The target was the MADF domain-containing protein of Aquarana catesbeiana.

Target sequence: MAFEEMVKMVSILRREDYDVKKGPYTRPNMRKDKIMSSVVTVLEQKFGIKRAKEQLRKRWSDLKTREPEQYW

Starting minibinder: PSELQREAERAVREAKRELRRARNEREARRIVRRFIRRMRDILRRYRRRGSVSESDKSALLRAFKELADLAKSMGLERLFNMLAFAFALML

Co-folded model of the target and the binder:
Amino acid sequence: MAFEEMVKMVSILRREDYDVKKGPYTRPNMRKDKIMSSVVTVLEQKFGIKRAKEQLRKRWSDLKTREPEQYW
Amino acid sequence: PSELQREAERAVREAKRELRRARNEREARRIVRRFIRRMRDILRRYRRRGSVSESDKSALLRAFKELADLAKSMGLERLFNMLAFAFALML
């Protein structure tokens, strides 16, 4: 993934609180899927590159476990 | 260019020189962490003065991208990821 694509993906997932549990009555898998679908759409619209949701989920997981500092 | 843009350009120029000479990944990580702190401090100062323009944000992006692309070209994928993550959190 290009630098700008990664920056945009991270920005969206942070803005949407992707990993934040939204209460005991929510369906988190449905919510996360909707957010990730919007990331796919935005990346395609902005950069012309269609990414599979599974690729983005794996990239997000790798980013979190490699540098988990909130750091900054 | 604005003062913010000049500071960002100096910061990345210096970080790139250091990164090219880094002897190992640990040294490279220290250089990248110092760059991120410096860029965060620059952004904080200019936000407190009242405004950060879209061209200022573009200059910050360019600086982060320049260092990240250099890190990637050196096989330091973790540092590329760290720079992308840090920039996204900074804004």

All structures and effects on binding described here were computed by a predictive model, not measured.

## Round 1: R78G and A84R

Together, R78G and A84R came out far behind the starting design in the prediction. On binder helix 4, Arg78 had lain against the target's like-charged Arg66, and Ala84 against target Phe3 and Met6. The variant could not be placed reliably. A long, charged side chain may fit poorly in that hydrophobic site, although neither substitution was isolated.

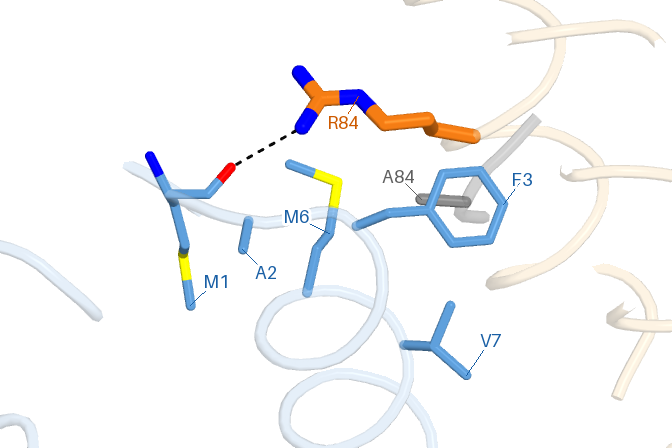
A84R near target Phe3, Met6 and Val7, with the old side chain gray, the new one orange and target residues blue. Here and below, any dashes link polar atoms that lie close in one sampled model; the text follows the consensus of the predictions, so the two can differ.

## Round 2: A68I

The predicted effect of A68I was strongly negative. Ala68, on binder helix 3, had rested against target Phe3, and with isoleucine the model found no dependable binding arrangement. A side chain branching so close to the backbone may be hard to accommodate beside that ring.

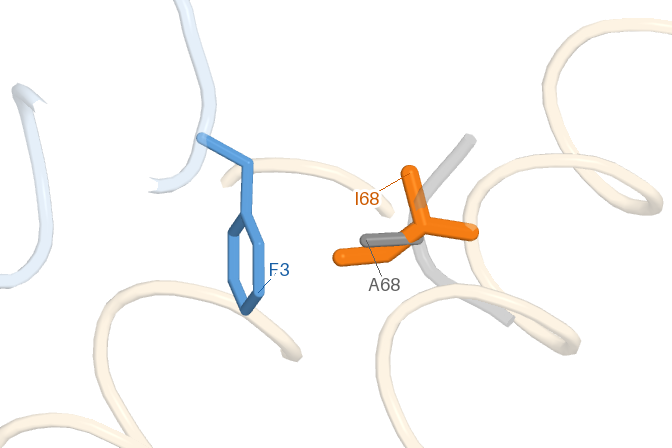
A68I beside target Phe3.

## Round 3: F64R and A86S

With F64R and A86S, the design was much less likely to bind, by the model. Binder Phe64 had contacted target Phe3, whereas Ala86 had no stable partner. The variant's placement was uncertain, but exchanging an aromatic contact for a charge seems the likelier cause.

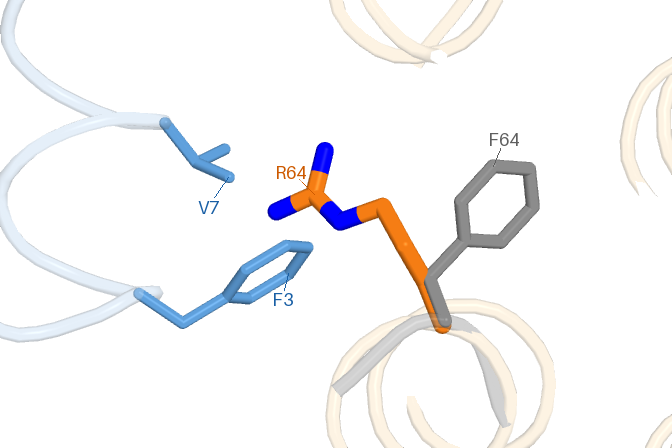
F64R, overlaid on the earlier design's pose, with target Phe3 and Val7.

## Round 4: R40W

R40W came out behind in the prediction, leaving the starting design as the current lead. Arg40, on binder helix 2, had touched target Trp72 and hydrogen-bonded to the backbone of target Tyr71. Tryptophan kept only the Trp72 contact. Binder Arg33 gained a contact with Tyr71, which apparently did not compensate for the lost bond.

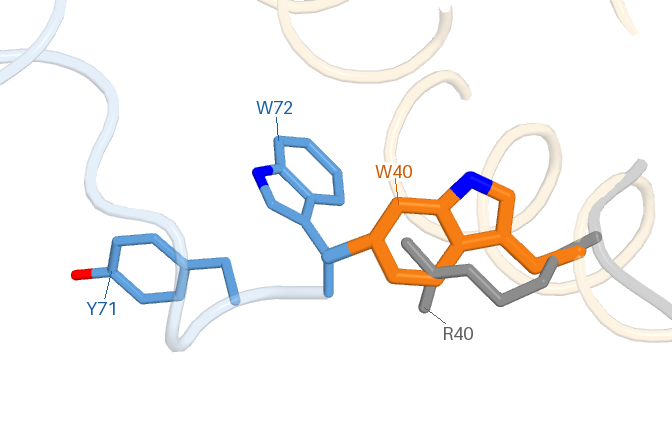
R40W with target Tyr71 and Trp72.

## Round 5: F87T and L89E

The pair F87T and L89E had a positive predicted effect and was carried forward. On binder helix 4, Thr87 retained the contact with target Val7 and added Phe3. Glu89 only grazed target Arg14, against which leucine had packed. An acidic residue may suit that basic neighbour, but the gain could not be assigned to either substitution.

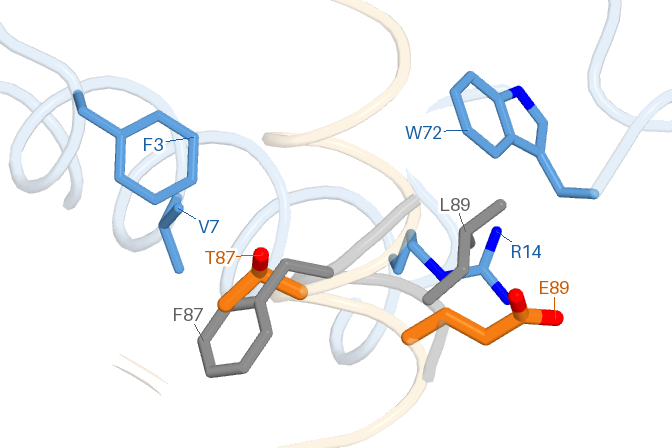
F87T and L89E with target Phe3, Val7, Arg14 and Trp72.

## Round 6: F85L

F85L came out ahead of the current lead in the prediction and was retained. Phe85, on binder helix 4, had touched target Val10, Trp60 and Trp72, while leucine touched only Val10. Elsewhere, binder Arg33 gained a salt bridge to target Glu69. The smaller side chain may have let the helices settle better, despite reaching fewer residues itself.

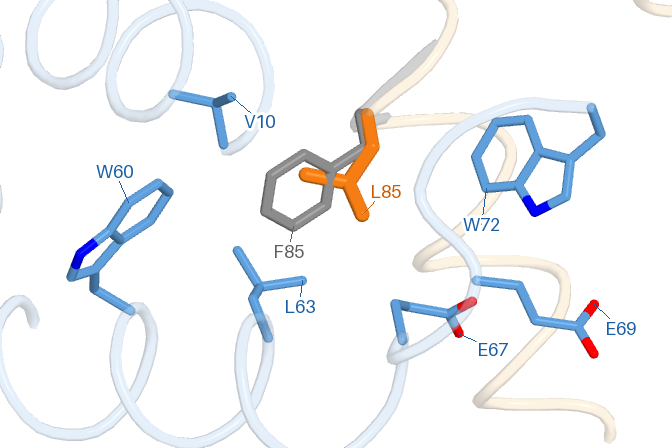
F85L with nearby target residues, including Val10, Trp60 and Trp72.

## Round 7: F64Y and A88F

Combining F64Y with A88F made binding much less likely, by the model. Binder Tyr64 still met target Phe3, but position 88, on helix 4, exchanged target Val10 for Arg14. Binder Leu61 lost target Phe3, although binder Lys72 gained a hydrogen bond to the backbone of target Met1. Bulk at position 88 may have displaced the binder, though the tyrosine hydroxyl could also have contributed.

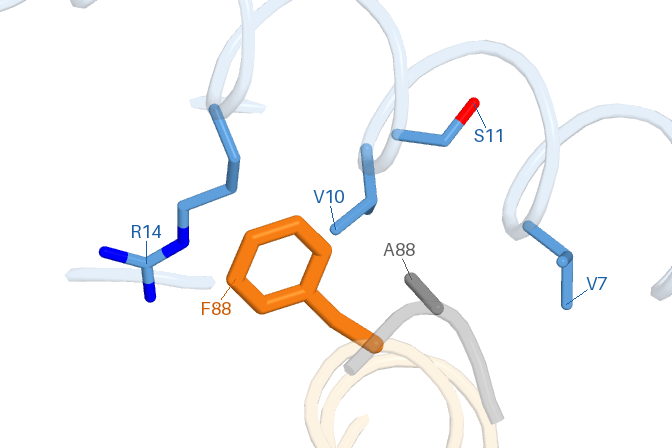
A88F among target Val7, Val10, Ser11 and Arg14.

## Round 8: A68E and E89N

A68E and E89N left the prediction essentially unchanged and were not kept. Binder Glu68 preserved the contact with target Phe3, suggesting that size alone did not explain the isoleucine result. Asn89 stayed against target Arg14, adding hydrogen bonds to it and to the target's Tyr71 backbone. These gains may have been offset by lost salt bridges from binder Arg33 and Glu77 to target Glu69 and Arg59, respectively.

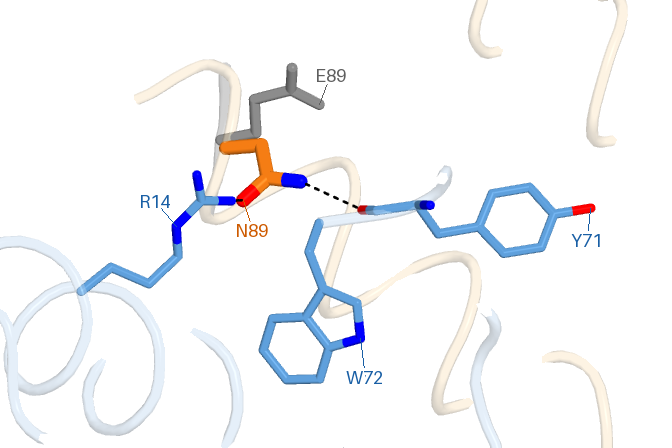
E89N with target Arg14, Tyr71 and Trp72.

## Round 9: F64L and M82W

The variant carrying F64L and M82W drew level in the prediction, so the current lead stood. Binder position 64 still contacted target Phe3, and position 82, on helix 4, still contacted target Trp72. Both exchanges preserved hydrophobic packing, which may explain their tolerance, although binder Arg33 lost its salt bridge to target Glu69.

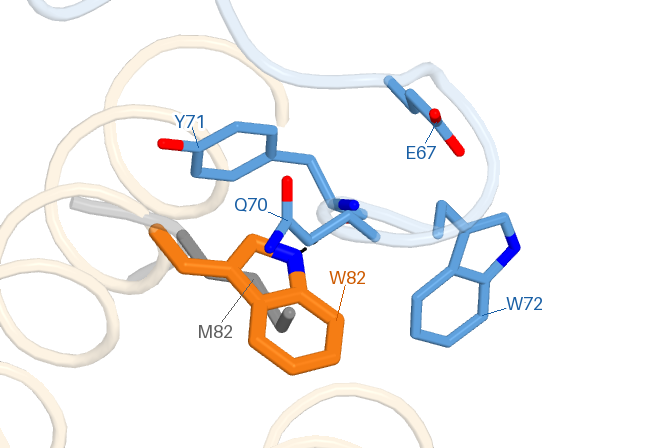
M82W near target Glu67, Gln70, Tyr71 and Trp72.

## Round 10: K65R

The predicted effect of K65R was neutral, and lysine was kept. At this site on binder helix 3, both side chains lay against target Phe3 and Glu4 and formed a salt bridge with the latter, as might be expected of two long, basic residues.

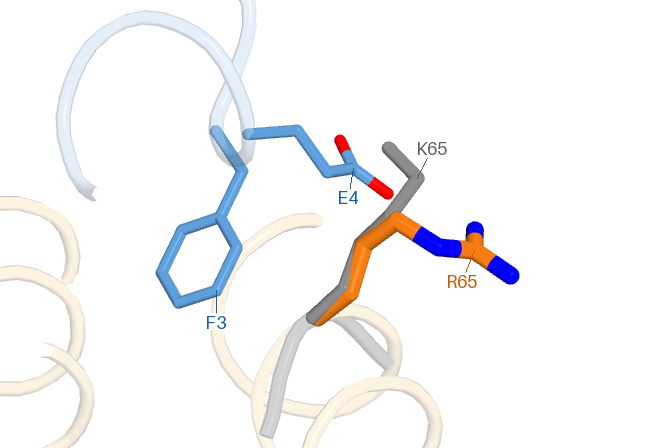
K65R beside target Phe3 and Glu4.

## Round 11: E25R and A88G

E25R with A88G came out ahead in the prediction and became the current lead. On binder helix 2, Arg25 reached target Trp72, where glutamate had made no lasting contact. Ala88 had rested on target Val10, whereas glycine only skimmed Val7, Val10 and Ser11. The binder shifted, bringing its Leu61 onto target Val7 and its Leu85 onto target Trp60, while its Lys65 lost the salt bridge to target Glu4. Either the longer reach at 25 or the extra room at 88 could have favored this arrangement.

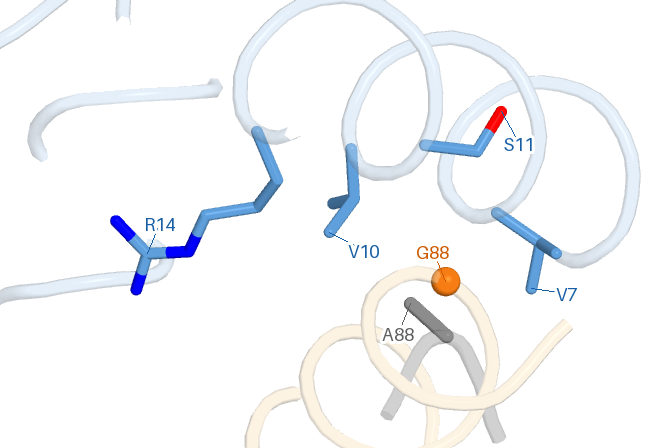
A88G facing target Val7, Val10, Ser11 and Arg14.

## Round 12: N81F

N81F made the design more likely to bind, by the model, and was carried forward. Asn81, on binder helix 4, had touched only target Leu63; phenylalanine also reached Met6 and Arg59. The ring probably filled this largely nonpolar site better than a small amide. Binder Arg25 also gained a hydrogen bond to the target's Tyr71 backbone, and binder Arg26 a salt bridge to target Glu69.

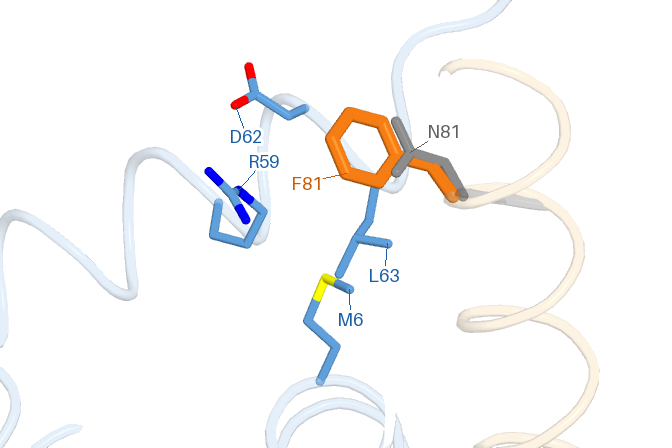
N81F among target Met6, Arg59, Asp62 and Leu63.

## Round 13: R29W and K65Y

For R29W and K65Y, the predicted effect was negative. On binder helix 2, Trp29 kept the contact with target Trp72 but lost arginine's salt bridge to Glu69, and binder Arg26 lost its bridge too. Tyr65 retained target Phe3 but not Glu4. Aromatic rings thus seemed poor replacements for basic groups near these acidic residues, although the two effects were not separated.

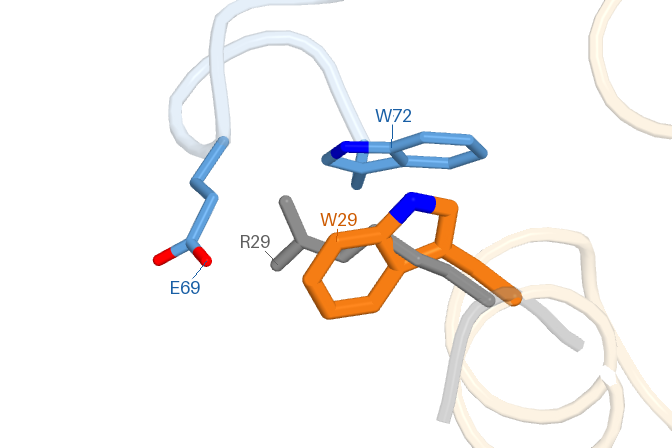
R29W with target Glu69 and Trp72.

## Round 14: L83E and E89F

L83E and E89F together fell far behind in the prediction. Binder Leu83 had only brushed target Phe3, while Glu89 had formed a salt bridge with target Arg14. No reliable complex emerged. Removing that charge pair or introducing a charge near Phe3 could each have been responsible.

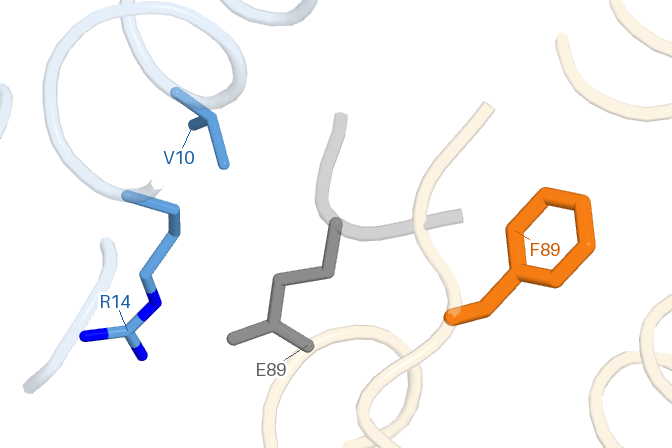
E89F, overlaid on the earlier design's pose, with target Val10 and Arg14.

## Round 15: F64L

On its own, F64L made no appreciable difference to the prediction and was not adopted. Leucine touched target Phe3 more lightly than phenylalanine had, while binder Thr87 regained contact with that ring. Aromaticity at binder position 64 therefore appeared dispensable.

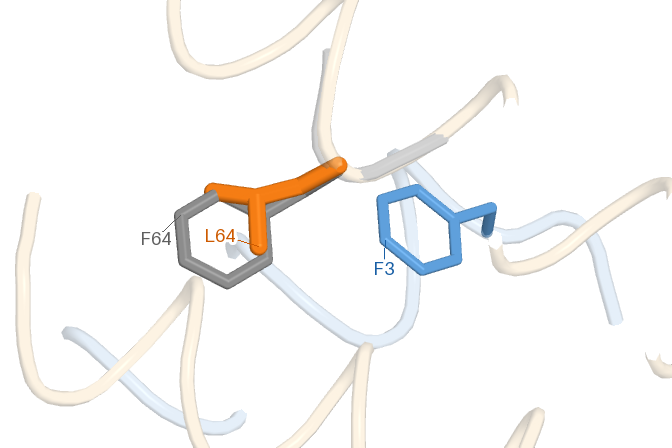
F64L beside target Phe3.

## Round 16: A84F

A84F had a large negative predicted effect. Binder Ala84 had sat against target Phe3 and Met6, and the variant could not be positioned with confidence. Since phenylalanine is hydrophobic, crowding is a likelier explanation than polarity, and it would also fit the earlier arginine variant.

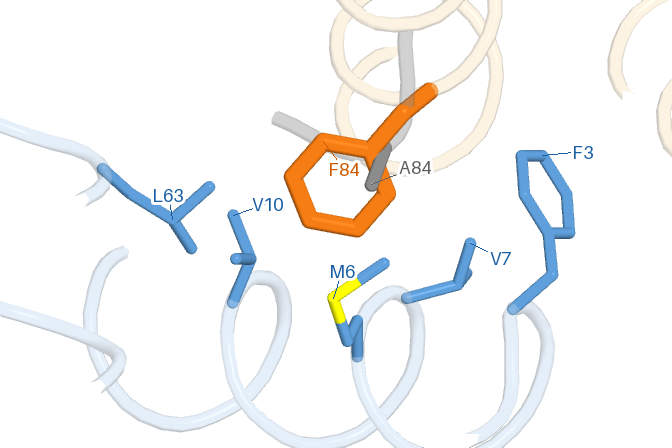
A84F among target Phe3, Met6, Val7, Val10 and Leu63.

## The final design

The best design was that of round 12, combining E25R, N81F, F85L, F87T, A88G and L89E. It came out far ahead of the start in the prediction, with a confidently modelled interface.

Final sequence: PSELQREAERAVREAKRELRRARNRREARRIVRRFIRRMRDILRRYRRRGSVSESDKSALLRAFKELADLAKSMGLERLFFMLALATGEML

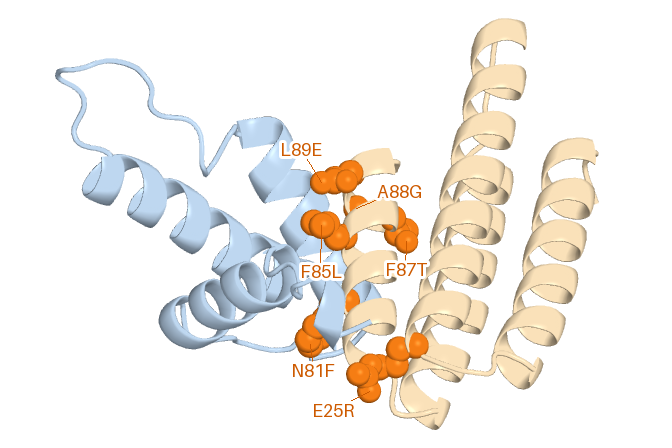
The final complex, with the target pale blue, the binder pale orange and side chains that differ from the start as orange spheres.

The predictions favor a closely fitted, largely hydrophobic surface against target Phe3, Met6, Val7 and Val10, supplied by binder positions 61, 64, 68, 80, 81, 84, 85 and 87. Within it, they favor alanine at 68 and 84, phenylalanine at 81, leucine at 85, and either phenylalanine or leucine at 64. Threonine at 87 and glycine at 88 are supported only as members of paired substitutions.

Around this core, the model favors complementary charges: binder arginines at 25, 26 and 29 near target Glu69 and Trp72, Arg78 against target Glu67, and a basic residue at 65 near target Glu4. Opposite target Arg14, it favors glutamate at 89, with asparagine apparently tolerated. It argues against bulk at 84, isoleucine at 68 and, in the starting design, tryptophan at 40. Paired substitutions also caution, less conclusively, against arginine at 64, glutamate at 83 and aromatic residues at 29, 65, 88 and 89.